# Side-chain substitutions in a minibinder for a HigA family antidote protein

The binder covers a surface of helices and loops on a HigA family addiction module antidote protein from Undibacterium. That surface combines a hydrophobic patch, charged and polar helix faces, and an arginine-bearing N-terminal loop.

Target sequence: MKNKPIERDPNRKPTHPGEILKENVLPELRISQAALAKKLNVSRYTISKILQAKASLNAEISVALEAHVGSTAEQWMRMQIAHDLWVARRSAKLY

Starting binder, 88 residues: MLYKEVEKVLYKVKNTSKTAKEAAEIVEKFIEEAIKKSANKFFKIFLKSKRRKIRRLKLRGLNDEDLLEEILNILYSLFDVFLYDEED

All structures and binding changes here are computed predictions, not measurements. Each candidate is built from, and compared with, the best design so far, called the working design. Substitutions always refer to the binder.

## 1. Positions 15 and 84

N15->D with Y84->H leaves predicted binding about the same. Binder Y84, in the C-terminal loop, rests against target Q75, R78, M79 and A82. Histidine keeps only the packing and backbone hydrogen bond with target R78, suggesting that the wider contact is dispensable. Position 15 stays peripheral. The starting binder remains the working design.

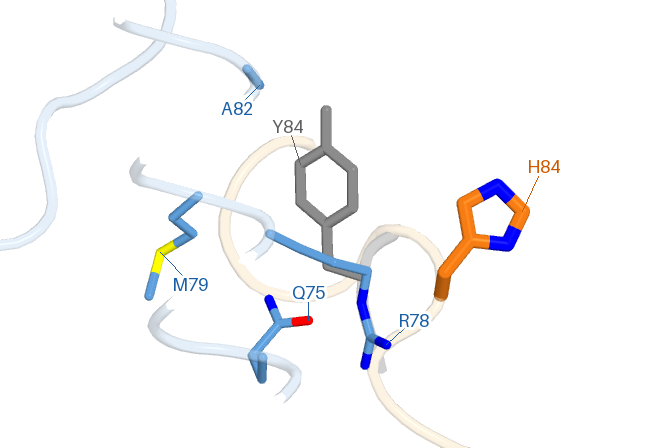
Y84->H beside target Q75, R78, M79 and A82, with the old side chain gray, the new one orange and target residues blue. Only one of the repeated predictions is pictured each time, with dashes for its possible hydrogen bonds; the discussion ignores those that don't recur across predictions.

## 2. Positions 42, 77, 83 and 84

The candidate with F42->Q, S77->N, L83->V and Y84->I is predicted to bind far more weakly and cannot be placed reliably. Binder F42, on helix 3, ordinarily sits among target I20, V25, G70, S71 and W76. Polar glutamine plausibly suits this largely hydrophobic patch poorly, although the other substitutions may contribute.

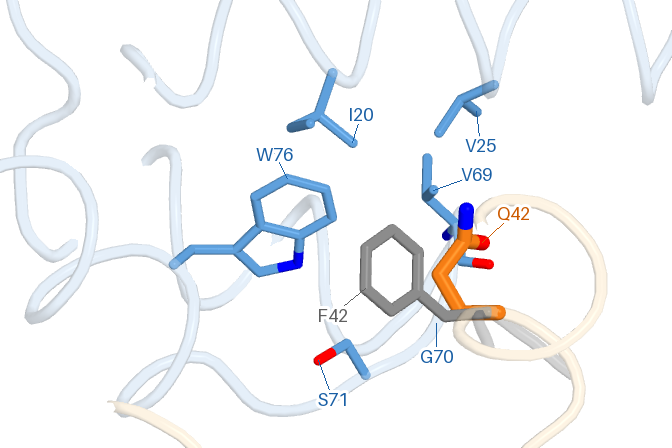
F42->Q with target I20, V25, V69, G70, S71 and W76.

## 3. Positions 7 and 10

E7->M and L10->E make little difference to expected affinity. Both helix 1 positions start against target I6. Methionine preserves that contact while glutamate loses it, so packing from position 10 appears nonessential. Neither is kept.

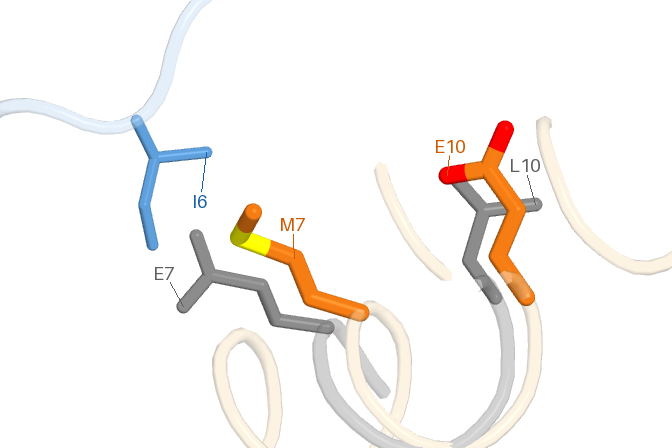
E7->M and L10->E near target I6.

## 4. Positions 77 and 82

Together, S77->G and F82->Y are predicted to weaken binding, leaving the binder's position uncertain. The original residues only graze the target, so lost contacts explain little. Glycine may destabilize helix 4.

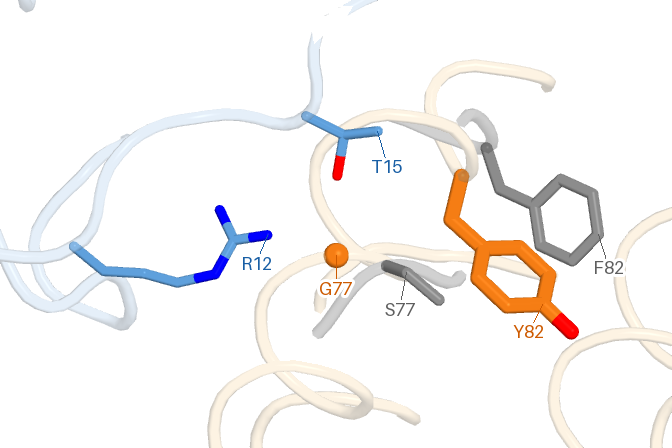
S77->G and F82->Y, with target R12 and T15.

## 5. Positions 7, 49, 84 and 86

The combination of E7->W, S49->T, Y84->S and E86->D scores below the working design, with no dependable binding geometry. Binder S49 normally hydrogen-bonds to target N24 and the E23 backbone, while binder E86 forms a salt bridge with target R78. A branched threonine or shorter aspartate could disturb these pairings, but neither is tested alone.

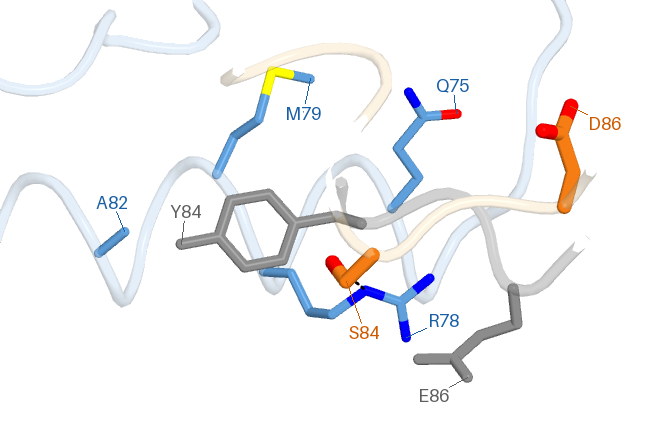
Y84->S and E86->D beside target Q75, R78, M79 and A82.

## 6. Positions 40 and 41

N40->Q with K41->R is expected to enhance affinity. Position 40 still just brushes target S71. At the start of helix 3, lysine 41 only skims target V69, whereas arginine hydrogen-bonds to the target H68 backbone, perhaps helped by its longer reach.

Elsewhere, binder E69 gains a salt bridge with target R12, and binder Y76 settles against target R8 and D9. This candidate becomes the working design.

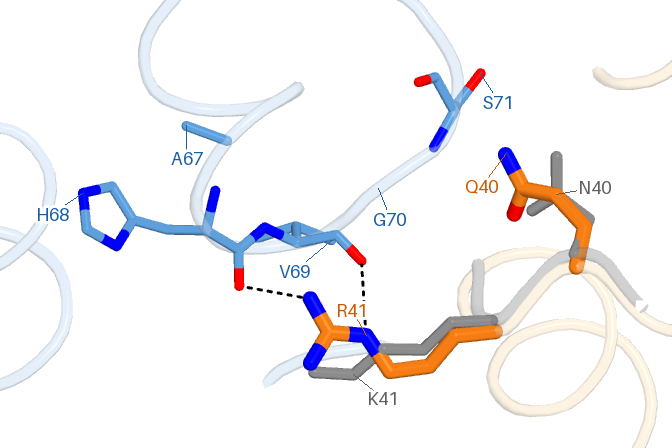
K41->R and N40->Q along target residues A67 to S71.

## 7. Positions 7 and 52

With E7->Q and R52->K, the binder is predicted to bind more tightly. Glutamine, whose amide can donate a hydrogen bond, turns a glancing contact into a bond with the target I6 backbone. Lysine preserves the salt bridge to target E28 and adds packing against it. Either could account for the gain, and both carry forward.

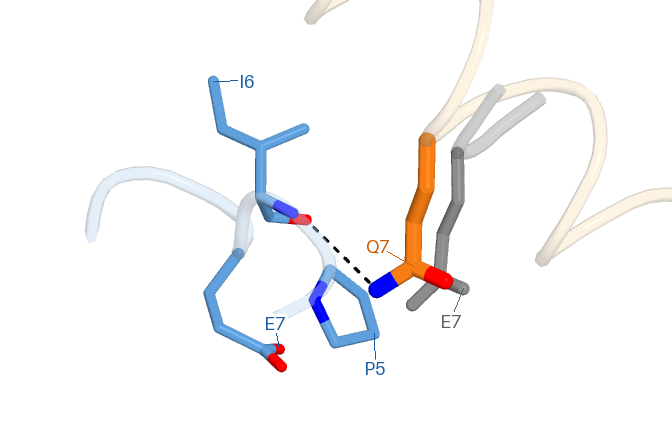
E7->Q near target P5, I6 and E7.

## 8. Positions 7, 48, 69 and 81

Q7->L, K48->R, E69->Y and V81->M are predicted to weaken binding. Methionine adds contact with target I20, W76 and M79, but leucine loses the hydrogen bond to target I6, tyrosine loses the salt bridge to target R12, and arginine finds no steady partner. Binder S49 also releases the target E23 backbone. The polar losses may outweigh the added packing.

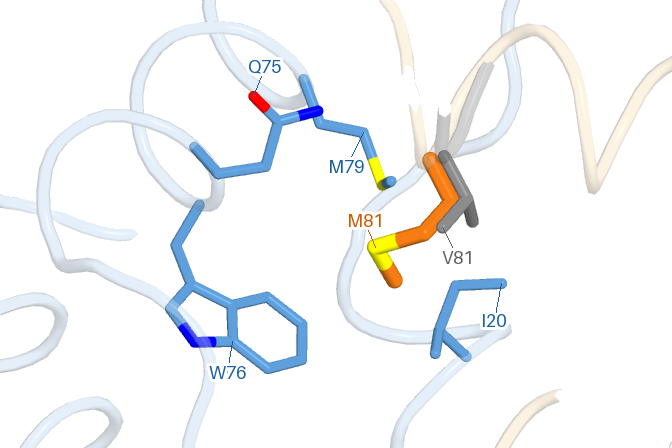
V81->M among target I20, Q75, W76 and M79.

## 9. Positions 80 and 84

Pairing D80->F with Y84->H is expected to reduce affinity sharply, and no reliable complex emerges. Binder D80, on helix 4, forms a salt bridge with target R8 and hydrogen-bonds to the side chain and backbone of target T15. A phenyl ring can do neither. Since histidine 84 was tolerated in candidate 1, losing the aspartate is the likelier cause.

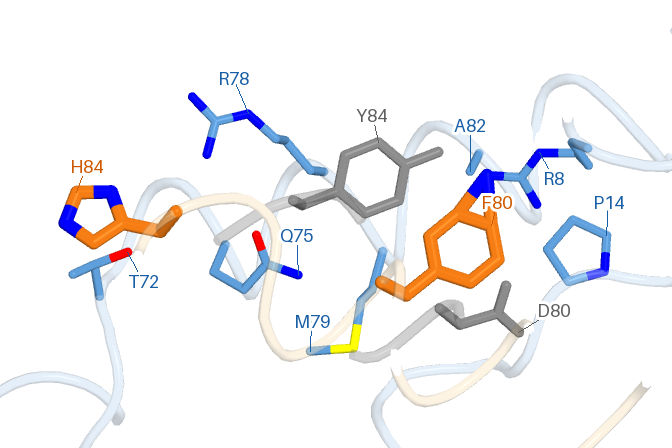
D80->F and Y84->H, with target residues including R8, P14, Q75 and R78.

## 10. Positions 45, 46, 52 and 79

The candidate carrying I45->R, F46->T, K52->N and F79->D scores far below the working design and has no trustworthy placement. Binder I45 normally lies against target E28 and L29, F46 against target I20 and N24, and F79 against target R8. All become polar or charged, and the positive partner for target E28 at position 52 disappears, so several losses may combine.

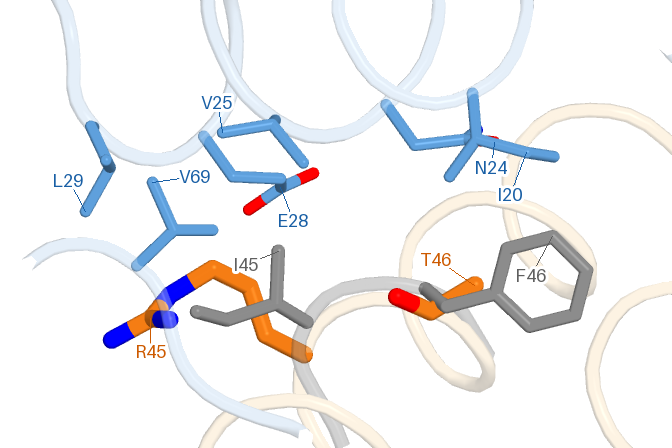
I45->R and F46->T facing target I20, N24, V25, E28, L29 and V69.

## 11. Positions 46, 69, 72 and 84

F46->Q, E69->W, L72->R and Y84->T are predicted to weaken binding greatly, with the complex unresolved. Position 46 again turns polar beside target I20. Near target R12, the binder loses an acid and gains an arginine, which could turn attraction into repulsion.

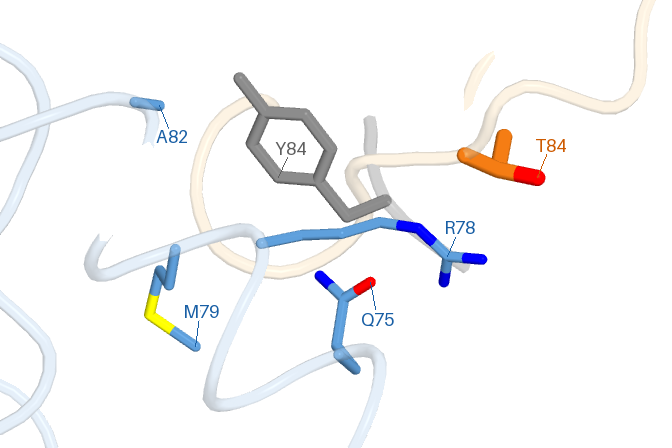
Y84->T beside target Q75, R78, M79 and A82.

## 12. Positions 7, 52, 73 and 84

A large drop in affinity is expected from Q7->L, K52->R, N73->E and Y84->G. Leucine forfeits the hydrogen bond to target I6, arginine keeps the salt bridge to target E28 without the packing, and glycine gives up the tyrosine's packing. Glutamate 73 trades a hydrogen bond to target R12 for a salt bridge, and binder D80 also pairs with that arginine, but binder E69 lets go. The contacts do not single out a cause.

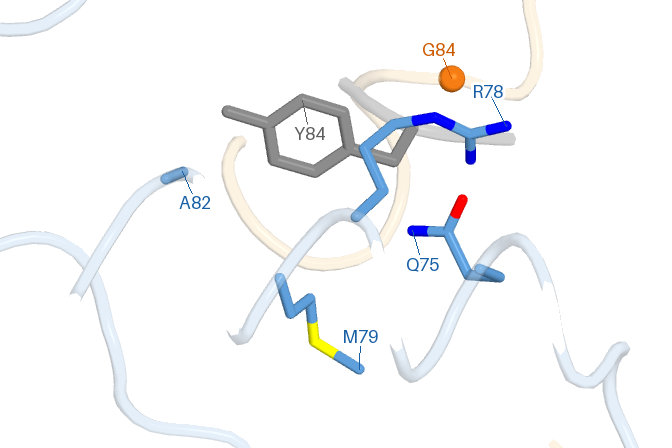
Y84->G with target Q75, R78, M79 and A82.

## 13. Positions 42, 49, 69 and 79

With F42->Y, S49->L, E69->D and F79->H, the design is predicted to bind much more weakly and docks ambiguously. Tyrosine brings a hydroxyl to the hydrophobic patch, leucine cannot make the serine's side-chain hydrogen bonds, and aspartate may fall short of target R12. Their separate costs are unknown.

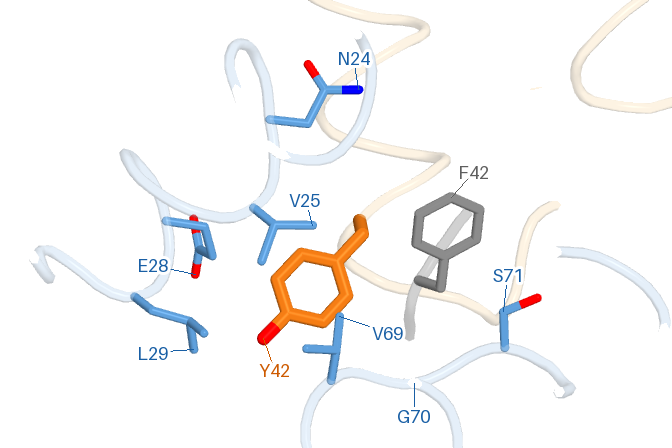
F42->Y with target residues including V25, L29, V69, G70 and S71.

## 14. Positions 10, 41, 45 and 50

L10->V, R41->G, I45->Y and K50->M together score far below the working design, without a convincing bound arrangement. Tyrosine may crowd the space beside target E28 and L29. Binder R41 and K50 touch the target only lightly in the working design, though glycine could loosen helix 3.

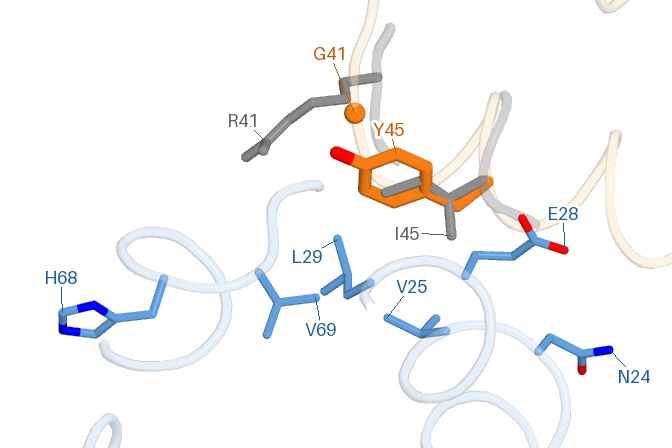
I45->Y and R41->G near target N24, V25, E28, L29, H68 and V69.

## 15. Positions 46 and 84

F46->L with Y84->G is predicted to strengthen binding. Leucine retains the contacts with target I20 and N24, while glycine exchanges the tyrosine's packing for a backbone hydrogen bond to target R78. Binder F42 now reaches target V69, binder V81 meets target I20, and binder K50 hydrogen-bonds to target N24.

Smaller side chains may let the helices seat better. Glycine 84 also appeared in candidate 12, so its effect cannot be judged apart from its companions. Both substitutions enter the working design.

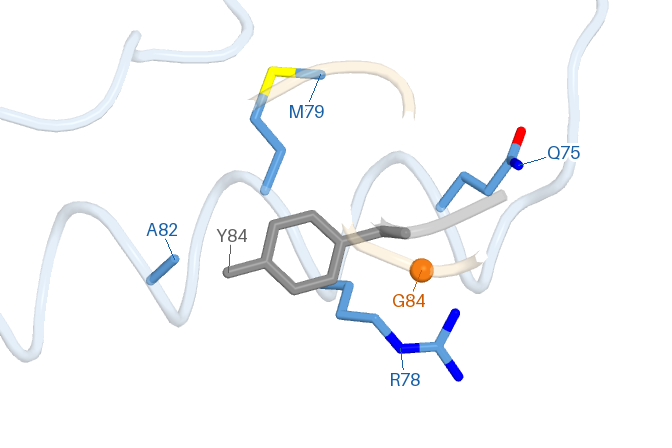
Y84->G next to target Q75, R78, M79 and A82.

## 16. Positions 10, 79, 81 and 82

The set L10->I, F79->Y, V81->A and F82->L is expected to enhance affinity. Alanine keeps contact with target I20 but loses target M79, and the backbones of binder residues 81 and 82 gain hydrogen bonds to target Q75. Positions 10 and 79 loosen their packing on target I6 and R8, and binder Q7 loses its hydrogen bond. A better backbone fit at the end of helix 4 may compensate. All four carry forward.

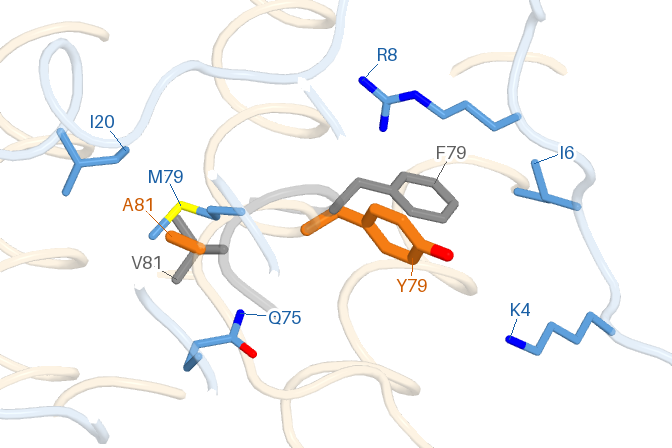
V81->A and F79->Y, with target K4, I6, R8, I20, Q75 and M79.

## 17. Positions 60 and 63

R60->A and N63->S leave predicted binding essentially unchanged. Neither position engages the target steadily before or after, and the working design stands.

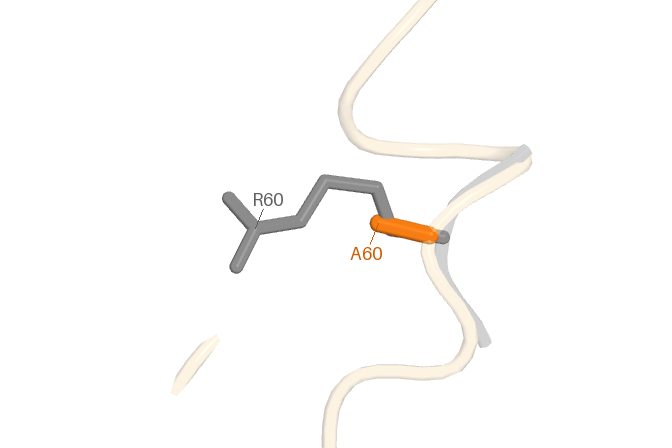
R60->A, with no target residue close enough to draw.

## What the predictions favor

Candidate 16 is the best overall. It is predicted to bind far more tightly than the starting binder, with a confidently modelled interface.

Final sequence: MLYKEVQKVIYKVKNTSKTAKEAAEIVEKFIEEAIKKSAQRFFKILLKSKRKKIRRLKLRGLNDEDLLEEILNILYSLYDALLGDEED

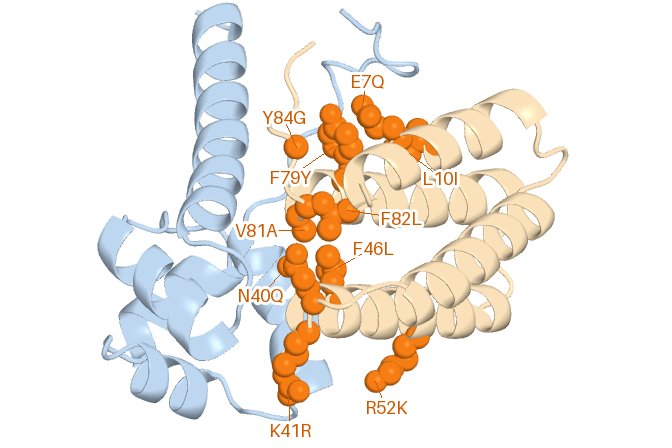
The final complex, with the target pale blue, the binder pale orange and side chains that differ from the start as orange spheres.

On binder helix 3, the predictions favor a nonpolar face: F42 against target V69, G70, S71 and W76, I45 against target E28 and L29, and L46 against target I20 and N24. Beside it, a small hydroxyl at 49 bonds to target E23 and N24, lysine 50 to target N24, and lysine 52 pairs with target E28.

On helix 4, they favor acids at 69 and 80 for target R12 and R8, with binder D80 also bonding to target T15. Binder N73 hydrogen-bonds to target R12, and the ring of binder Y76 lies against both arginines. The backbone at binder positions 80 to 82 engages target Q75, with no need for a large side chain at 81 or 84. From helix 1, Y11 covers target I6.

The predictions argue against polar groups at binder positions 42 and 46, large side chains at 45 and 49, glycine within the contacting helices, and aromatics replacing the acids at 69 and 80. These cautions are inferred from combined substitutions, with the strongest evidence for keeping D80.